# Designing a minibinder for tubulin-specific chaperone A

How can a small protein grip a surface that is both charged and greasy? The site on Trichonephila tubulin-specific chaperone A mixes many acidic side chains, a few basic ones and exposed nonpolar groups across helices and loops. A binder must cover the nonpolar parts without stranding charges away from water or a partner.

Target sequence: MSKETLVVLNRKRGAIKAQITRIKDFMNNPDEKDKTHLESKLDTLKSLRIKLSDIRNEYYEVIADDSDLEPLESEILDLEDDCEDIQVKIKNIISNIALKNIAVTSCENSFKNIKLPDIQLPRFNGSYHDGLFFKNNFFFN

Starting binder, 76 residues: PPSPFERRIILEIAETAIFILAPAIQIIKNLLKEVKKDKGNLSEEEKKEIMFELRVILFDLKRMKRKFEKAYKQYA

The predicted pose of the binder on its target:
């Protein structure tokens, strides 16, 4: 196990944590936040979650002892929770902006608004797992 | 905010998911122990790869369980 690799991973984790903290501070700022800035923060959070997954996987490659992994996994889970919490807050704010815009438009164009979508059942394409490998995307969203 | 009906549905889904995820987590932990104990059926590289995948699965199950535990606390 390389001590230099572990030091680099710890620094990357700290940098990700600092970025999450800055986004938390952005969310707590009382200034008005427009949709463009909120969408930019969503993109940043999506990237940070990918980086967290990557550094978790690198920790698994360099740390053999479960007792050393457990506190790192717990911290990465906490950071994932933080990212998800902020993403939910941002999505709720964006949704409220969209609903406000719809309500204003609906008052002006109010006489025909219920359209049923065409409902087509999606065709199932079988996907095979690569042996024991699974992707997160199949369990969430 | 969710309606009282939606709140009840969220709580039932969360409670059911937590109930299912806990033994699934234990099954993966037990599989990790079995792979660690393997003598001669797996090469060291195969063992490393299987352990890696089991740890990723375990992490994801723990993350899902934490998400449902948070939802339960929020709406209980």
């Amino acid at each position: 196990m390389s001590k230099e690799t572990l030091v680099v991973l710890n620094r990357k984790r700290g940098a990700i944590k600092a970025q999450i903290t800055r986004i938390k501070d952005f969310m707590n700022n009382p200034d008005e936040k427009d949709k463009t800035h909120l969408e930019s923060k969503l993109d940043t959070l999506k990237s940070l979650r990918i980086k967290l997954s990557d550094i978790r996987n690198e920790y698994y490659e360099v740390i053999a002892d479960d007792s050393d992994l457990e506190p790192l996994e717990s911290e990465i889970l906490d950071l994932e929770d933080d990212c998800e919490d902020i993403q939910v807050k941002i999505k709720n704010i964006i949704s409220n902006i969209a609903l406000k815009n719809i309500a204003v438009t609906s008052c002006e164009n109010s006489f025909k608004n219920i359209k049923l979508p065409d409902i087509q059942l999606p065709r199932f394409n079988g996907s095979y797992h690569d042996g024991l490998f699974f992707k997160n995307n199949f369990f969430f969203n | 905010p969710p309606s009282p009906f939606e709140r009840r549905i969220i709580l039932e889904i969360a409670e059911t998911a937590i109930f299912i995820l806990a033994p699934a987590i234990q099954i993966i932990k037990n599989l990790l122990k079995e792979v660690k104990k393997d003598k001669g059926n797996l090469s060291e590289e195969e063992k490393k790869e299987i352990m890696f995948e089991l740890r990723v699965i375990l992490f994801d199950l723990k993350r899902m369980k934490r998400k449902f535990e948070k939802a339960y606390k929020q709406y209980a």

Every structure here is computed, and every binding outcome is inferred from those models without measurement. Each step edits the reference, the best design so far.

## Step 1: E53F, R55Y, R63I, K67L

What happens when four charged residues on the binder's second helix become aromatic or aliphatic?

Prediction: Computed binding goes down sharply, and the starting design remains the reference.

The variant cannot be placed reliably on the target. Binder R55, R63 and K67 previously form salt bridges with target D66, E80 and E84, respectively. Removing all three may cost more than the added nonpolar surface repays.

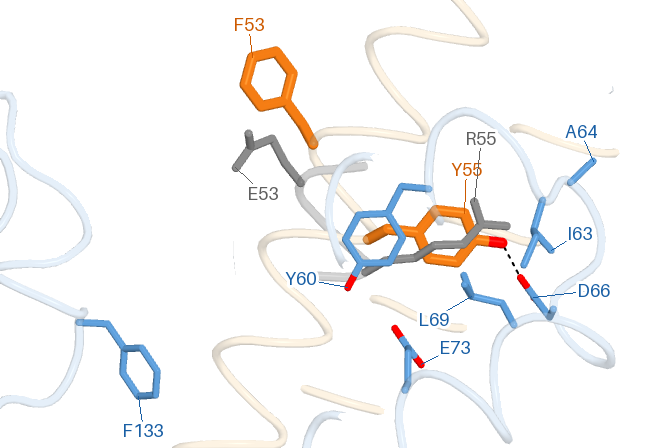
R55Y and E53F near target Y60, D66 and L69, with old side chains gray, new ones orange and target residues blue. In every panel, a dashed line is a polar contact in that particular model; the text follows the consensus of the predictions, so the two can differ.

## Step 2: E49K, R63S

What follows from reversing one charge and shrinking an arginine, both on the second helix?

Prediction: The modelled interaction gets stronger, and both edits enter the reference.

Binder R63 pairs with target E80 and rests against L77, but also sits near positive target R49. Serine only grazes L77, and the binder repositions. Relief from repulsion may outweigh the lost salt bridge, although E49K could contribute despite making no lasting contact.

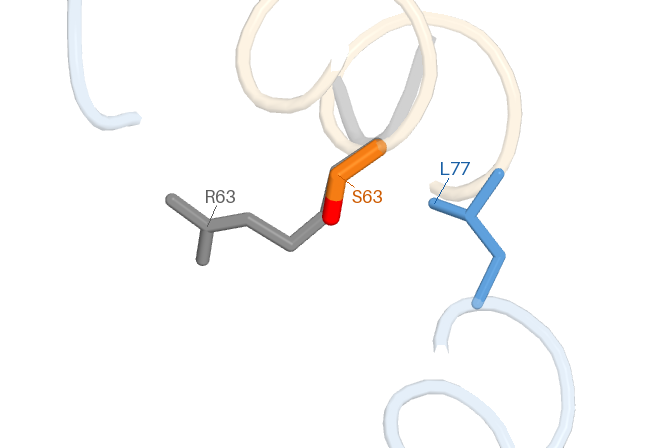
R63S beside target L77, with the old binder overlaid on the new pose.

## Step 3: F52E, M64R

How does the second helix respond to charges replacing two nonpolar residues?

Prediction: Computed binding goes down steeply, so neither edit is kept.

Binder F52 lies against target N57, Y60 and E61, whereas glutamate brings a negative charge near E61. Binder R64 loses methionine's contact with target P122. In the altered pose, binder K62 pairs with target E73, but binder R55 and V56 lose contacts. Repulsion and poorer packing plausibly combine.

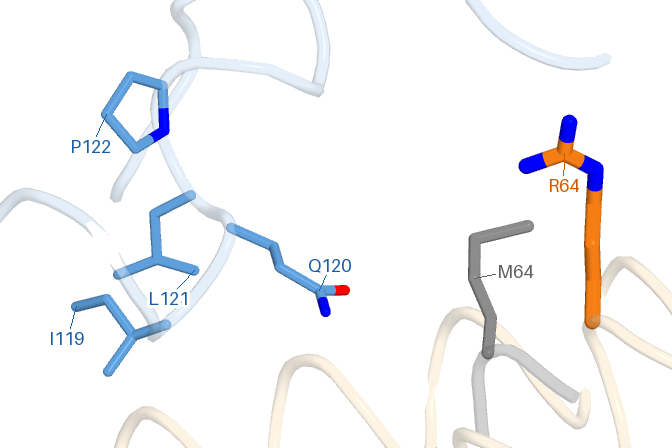
M64R near target I119, L121 and P122.

## Step 4: I28L, K36H, E53D, V56L

What do two edits on each helix do, when three of them are conservative?

Prediction: The modelled interaction gets stronger, and all four are carried forward.

Binder L56 keeps valine's contact with target Y60 but leaves target R56. Binder H36 gives up lysine's salt bridge to target D66, while positions 28 and 53 stay off the interface.

Elsewhere, binder R55 moves its hydrogen bond from target Y60 to the backbone of A64, and binder D60 loses its pairing with target R56. Target E73 gains contact with binder F59 and a salt bridge from K62. The overall fit may improve, but no single edit can be credited.

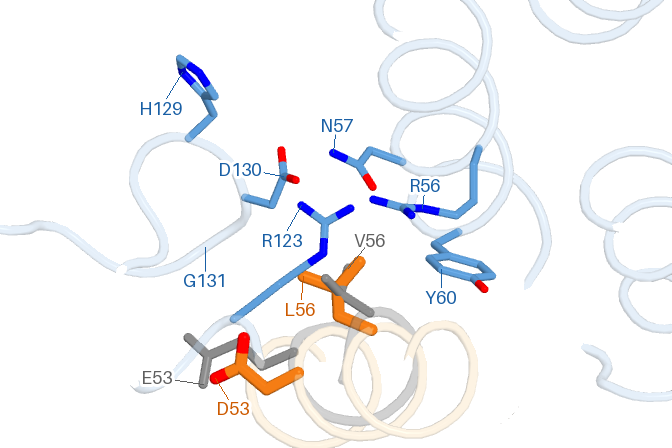
V56L and E53D near target R56, N57 and Y60.

## Step 5: F59H, L61A

What if a central binder ring turns polar and a nearby leucine shrinks?

Prediction: Computed binding goes down, leaving the reference unchanged.

Binder F59 nestles among target R56, E73, I76 and L77. Histidine hydrogen-bonds to target R56, E73 and E80 but loses I76 as the binder moves. Such bonds compete with water and may not repay the lost nonpolar contact. L61A, off the interface, could also affect the fold.

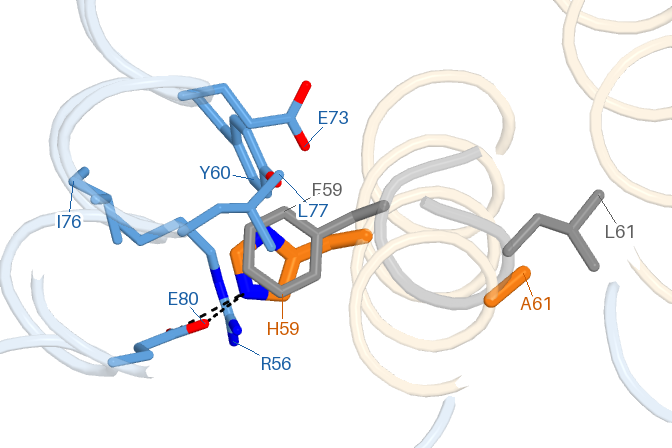
F59H and L61A with target R56, E73, I76, L77 and E80.

## Step 6: H36F, F59L, K62R, R66N

What comes of adding phenylalanine to the first helix while altering three contacts on the second?

Prediction: The modelled interaction gets much weaker, and the edits are dropped.

No dependable complex emerges. In the reference, binder R66 pairs with target D78 and D81, which short, neutral asparagine cannot reproduce. The ring at binder position 59 also disappears, so several losses may add up.

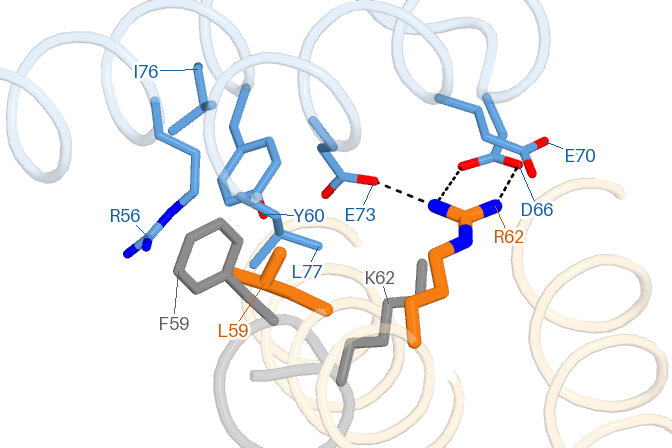
F59L and K62R near target R56, E73, I76 and L77.

## Step 7: E6V, K62N, S63A, K70E

How does the binder fare with two lysines replaced, alongside a new valine and alanine?

Prediction: Computed binding goes down substantially, and the reference stands.

Binder N62 loses lysine's salt bridge to target E73, and binder E70 faces target D85 with a like charge. V6 makes no lasting contact, and A63 skims target L77 as serine does. The charge changes seem the likeliest cause.

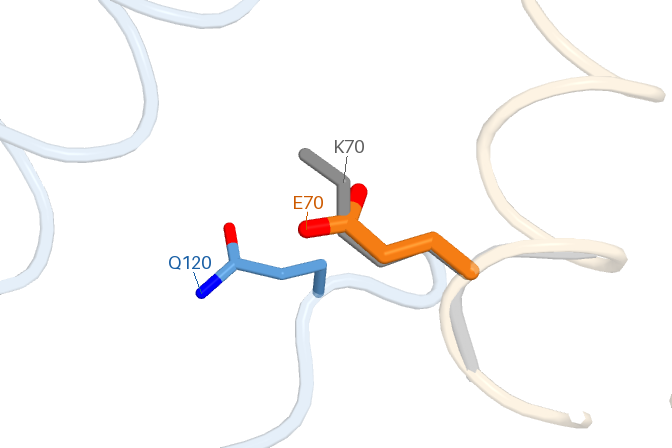
K70E near target Q120, with the old binder overlaid on the new pose.

## Step 8: K29E, F59H

What does histidine 59 do alongside a charge reversal on the first helix?

Prediction: The modelled interaction gets far weaker, so both edits are discarded.

Binder H59 again gains hydrogen bonds and loses target I76. Binder position 29 has no lasting contact before or after, so the contacts leave the steeper fall than in step 5 unexplained. Extra negative charge near an acidic target is one possibility.

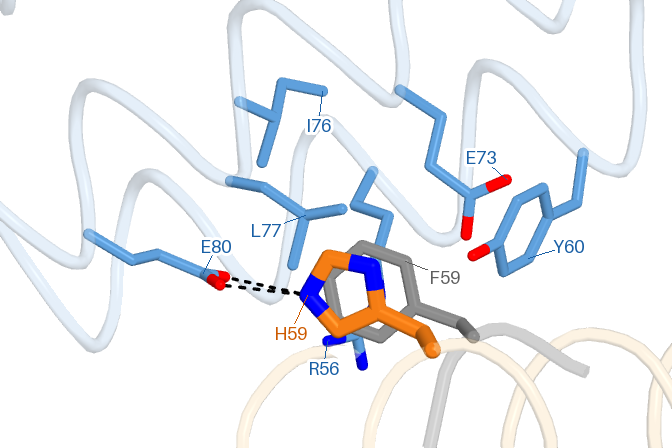
F59H among target R56, E73, I76, L77 and E80.

## Step 9: P1S, K49A

What happens when the binder's first residue and a second-helix lysine both become small?

Prediction: Computed binding holds about level, and the reference is retained.

Serine loses binder P1's glancing contact with target F111, and position 49 stays clear of the target. Although the pose changes, neither original side chain appears essential.

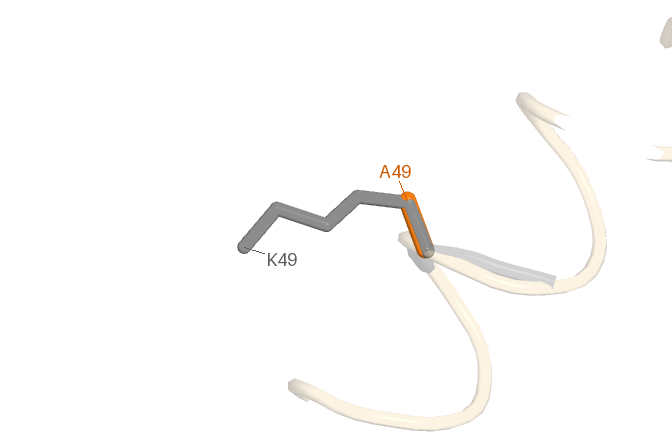
K49A, with the old binder overlaid on the new pose and no target residue close enough to draw.

## Step 10: L32F, R55K, F59Y, R66V

What results from two new aromatic side chains and two replaced arginines?

Prediction: Computed binding goes down heavily, and nothing is carried forward.

Binder K55 still pairs with target D66 but loses L69 and the hydrogen bond to A64. Binder V66 loses target L77, D78 and D81. Binder Y59 trades target E73 for a hydrogen bond to E80, while F32 makes no lasting contact. The arginines' reach and multiple bonding groups are probably missed.

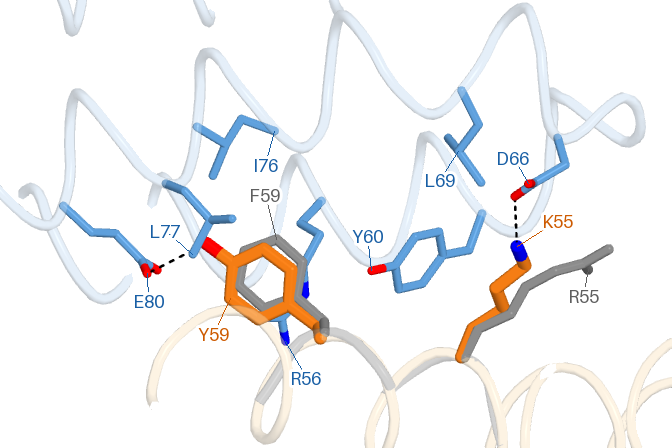
F59Y and R55K near target Y60, D66, L77 and E80, with the old binder overlaid on the new pose.

## Step 11: L56A, F68N

What if two bulky nonpolar residues on the second helix shrink?

Prediction: The modelled interaction gets much weaker, and the reference stays.

Binder A56 only brushes target Y60 and R56, while N68 loses the ring's contacts with target loop residues P117 and I119. Binder F59 also leaves target E73. Less nonpolar surface is probably buried at both patches.

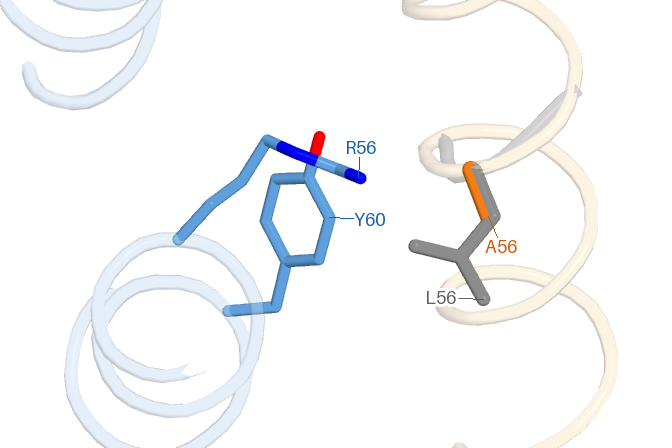
L56A beside target R56 and Y60, with the old binder overlaid on the new pose.

## Step 12: K49Q, R55H, L56I, A71N

How do three polar replacements and a leucine isomer behave on the second helix?

Prediction: Computed binding goes down a long way, so the set is dropped.

Binder H55 still touches target Y60, D66 and L69 but lacks arginine's salt bridge and hydrogen bond. Binder N71 loses target P117, I56 retains target Y60, and Q49 stays clear. A new pairing of binder K29 with target E70 apparently cannot compensate.

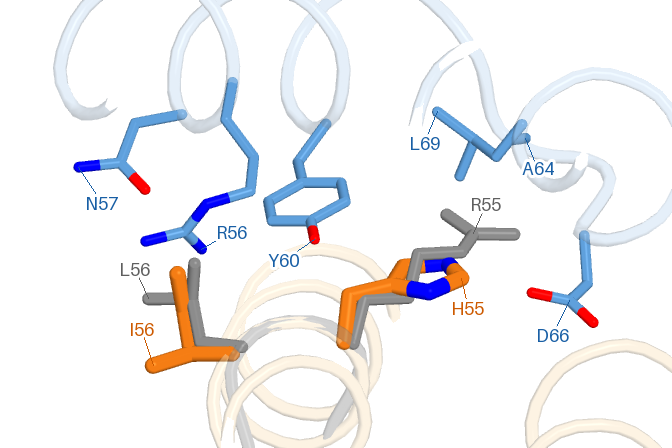
R55H and L56I near target Y60, A64, D66 and L69, with the old binder overlaid on the new pose.

## Step 13: K49M, R55A, L56F, F59Y

What happens when the second helix loses two positive charges and gains aromatic bulk?

Prediction: The modelled interaction gets far weaker, and no edit is kept.

The binder's placement is too uncertain to read new contacts. Alanine cannot span target Y60, A64, D66 and L69 as binder R55 does, and phenylalanine at 56 may fit poorly.

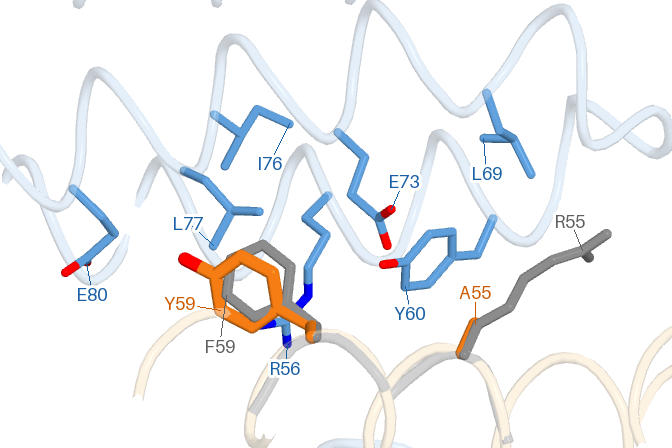
F59Y and R55A near target Y60, L69 and L77, with the variant overlaid on the earlier design's pose.

## Step 14: P1S, F59Y

What does tyrosine 59 do with only a terminal serine for company?

Prediction: Computed binding is essentially unchanged, and so is the reference.

Binder Y59 keeps phenylalanine's contacts with target R56, E73, I76 and L77, while S1 again leaves target F111. The hydroxyl seems tolerated, which points toward the accompanying edits in steps 10 and 13.

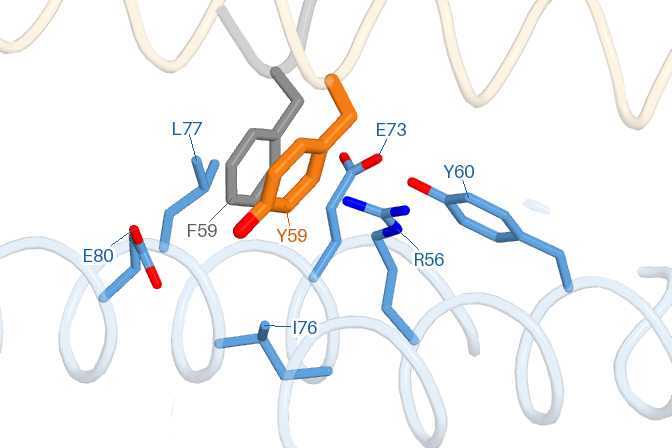
F59Y among target R56, E73, I76 and L77.

## Step 15: P1W, K49T, F59K, M64L

What follows when lysine replaces the central ring, together with three uncharged substitutions?

Prediction: Computed binding goes down sharply, and all four are discarded.

Binder K59 loses target E73 and I76 and brings positive charge near target R56. Binder L64 loses methionine's contact with target I119, while W1 and T49 make no lasting contact. Even on an acidic surface, a local like charge may be costly.

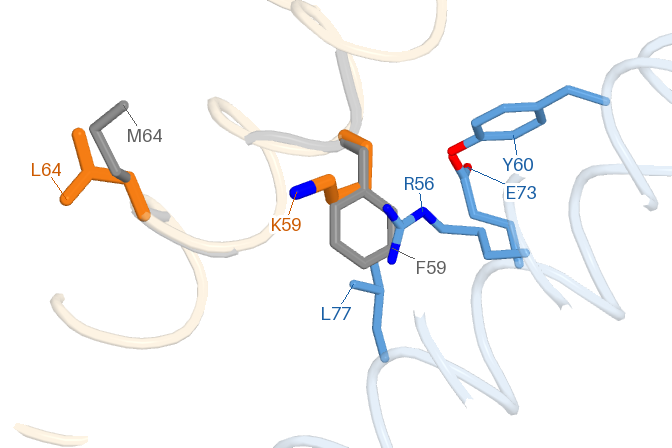
F59K and M64L with target R56, E73 and L77, the old binder overlaid on the new pose.

## Step 16: P1L, K48E, L56M, I57L

How do three nonpolar swaps and a second-helix charge reversal fare?

Prediction: The modelled interaction gets much weaker, so the reference holds.

Binder M56 keeps target Y60 and adds N57, but binder F59 leaves target E73. Binder L1 and L57 graze target K112 and P122, respectively, and E48 stays clear. These modest changes do not explain so large a fall.

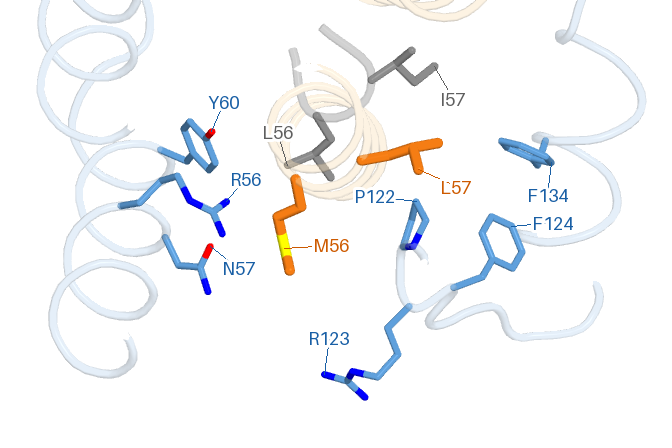
L56M and I57L near target N57, Y60 and P122.

## Step 17: K49S, L56F

What if binder position 56 becomes aromatic and position 49 becomes serine?

Prediction: Computed binding goes down steeply, and neither edit is adopted.

Binder F56 meets target N57 instead of Y60, and binder F59 loses target E73 as the binder resettles. Position 49 stays clear and tolerates alanine in step 9, making the bulky ring the likelier cause.

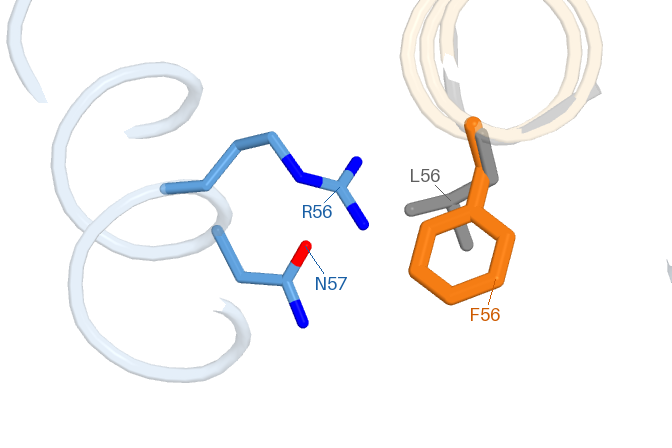
L56F beside target R56 and N57, with the old binder overlaid on the new pose.

## Step 18: K49P, F59M, K62A, F68Y

What results when the second helix takes proline and alanine for two lysines, and both of these phenylalanines change?

Prediction: The modelled interaction gets far weaker, leaving the reference in place.

Binder M59 loses target I76, A62 loses the salt bridge to target E73, and F52 leaves target E61. Binder Y68 preserves the loop contacts. Proline 49 touches nothing steadily but could distort the helix, so the cause remains unresolved.

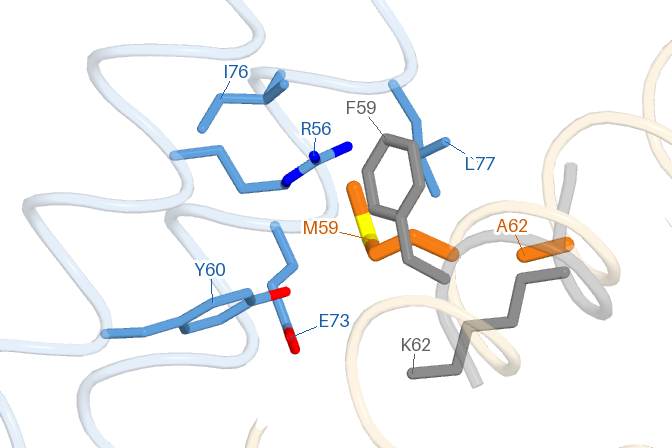
F59M and K62A near target E73, I76 and L77.

## What the target wants

The best design comes from step 4 and carries I28L, K36H, E49K, E53D, V56L and R63S. Its computed binding exceeds the starting design's, and its interface is modelled with confidence.

Final sequence: PPSPFERRIILEIAETAIFILAPAIQILKNLLKEVHKDKGNLSEEEKKKIMFDLRLILFDLKSMKRKFEKAYKQYA

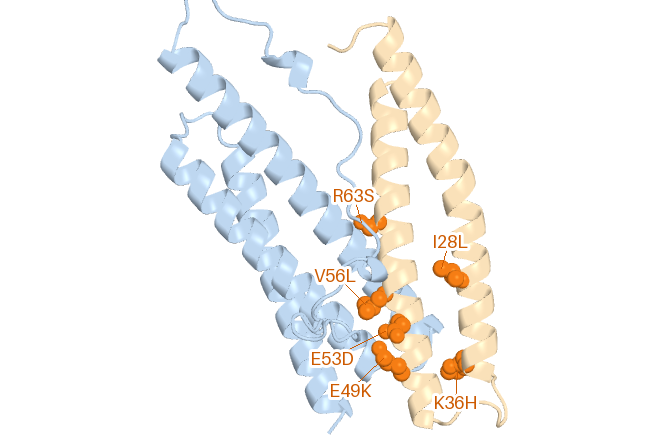
The final complex, with the target pale blue, the binder pale orange and side chains that differ from the start as orange spheres.

The predictions favor nonpolar anchors on the binder's second helix: F52 and L56 against target Y60, and phenylalanine or tyrosine at 59 against target I76 and L77. Binder M64, F68 and A71 cover target P117 and I119, while first-helix I10 and I13 meet target L116.

They also favor long, positive side chains facing acids: binder R55 with target D66, K62 with E73, R66 with D78 and D81, and K70 with D85. A small residue at binder position 63 appears to suit the region near target R49.

Because edits come in groups, these preferences are inferences. The models argue against stripping those salt bridges, putting histidine or lysine at binder position 59, making position 56 much smaller or larger, and setting acids beside target E61 or D85.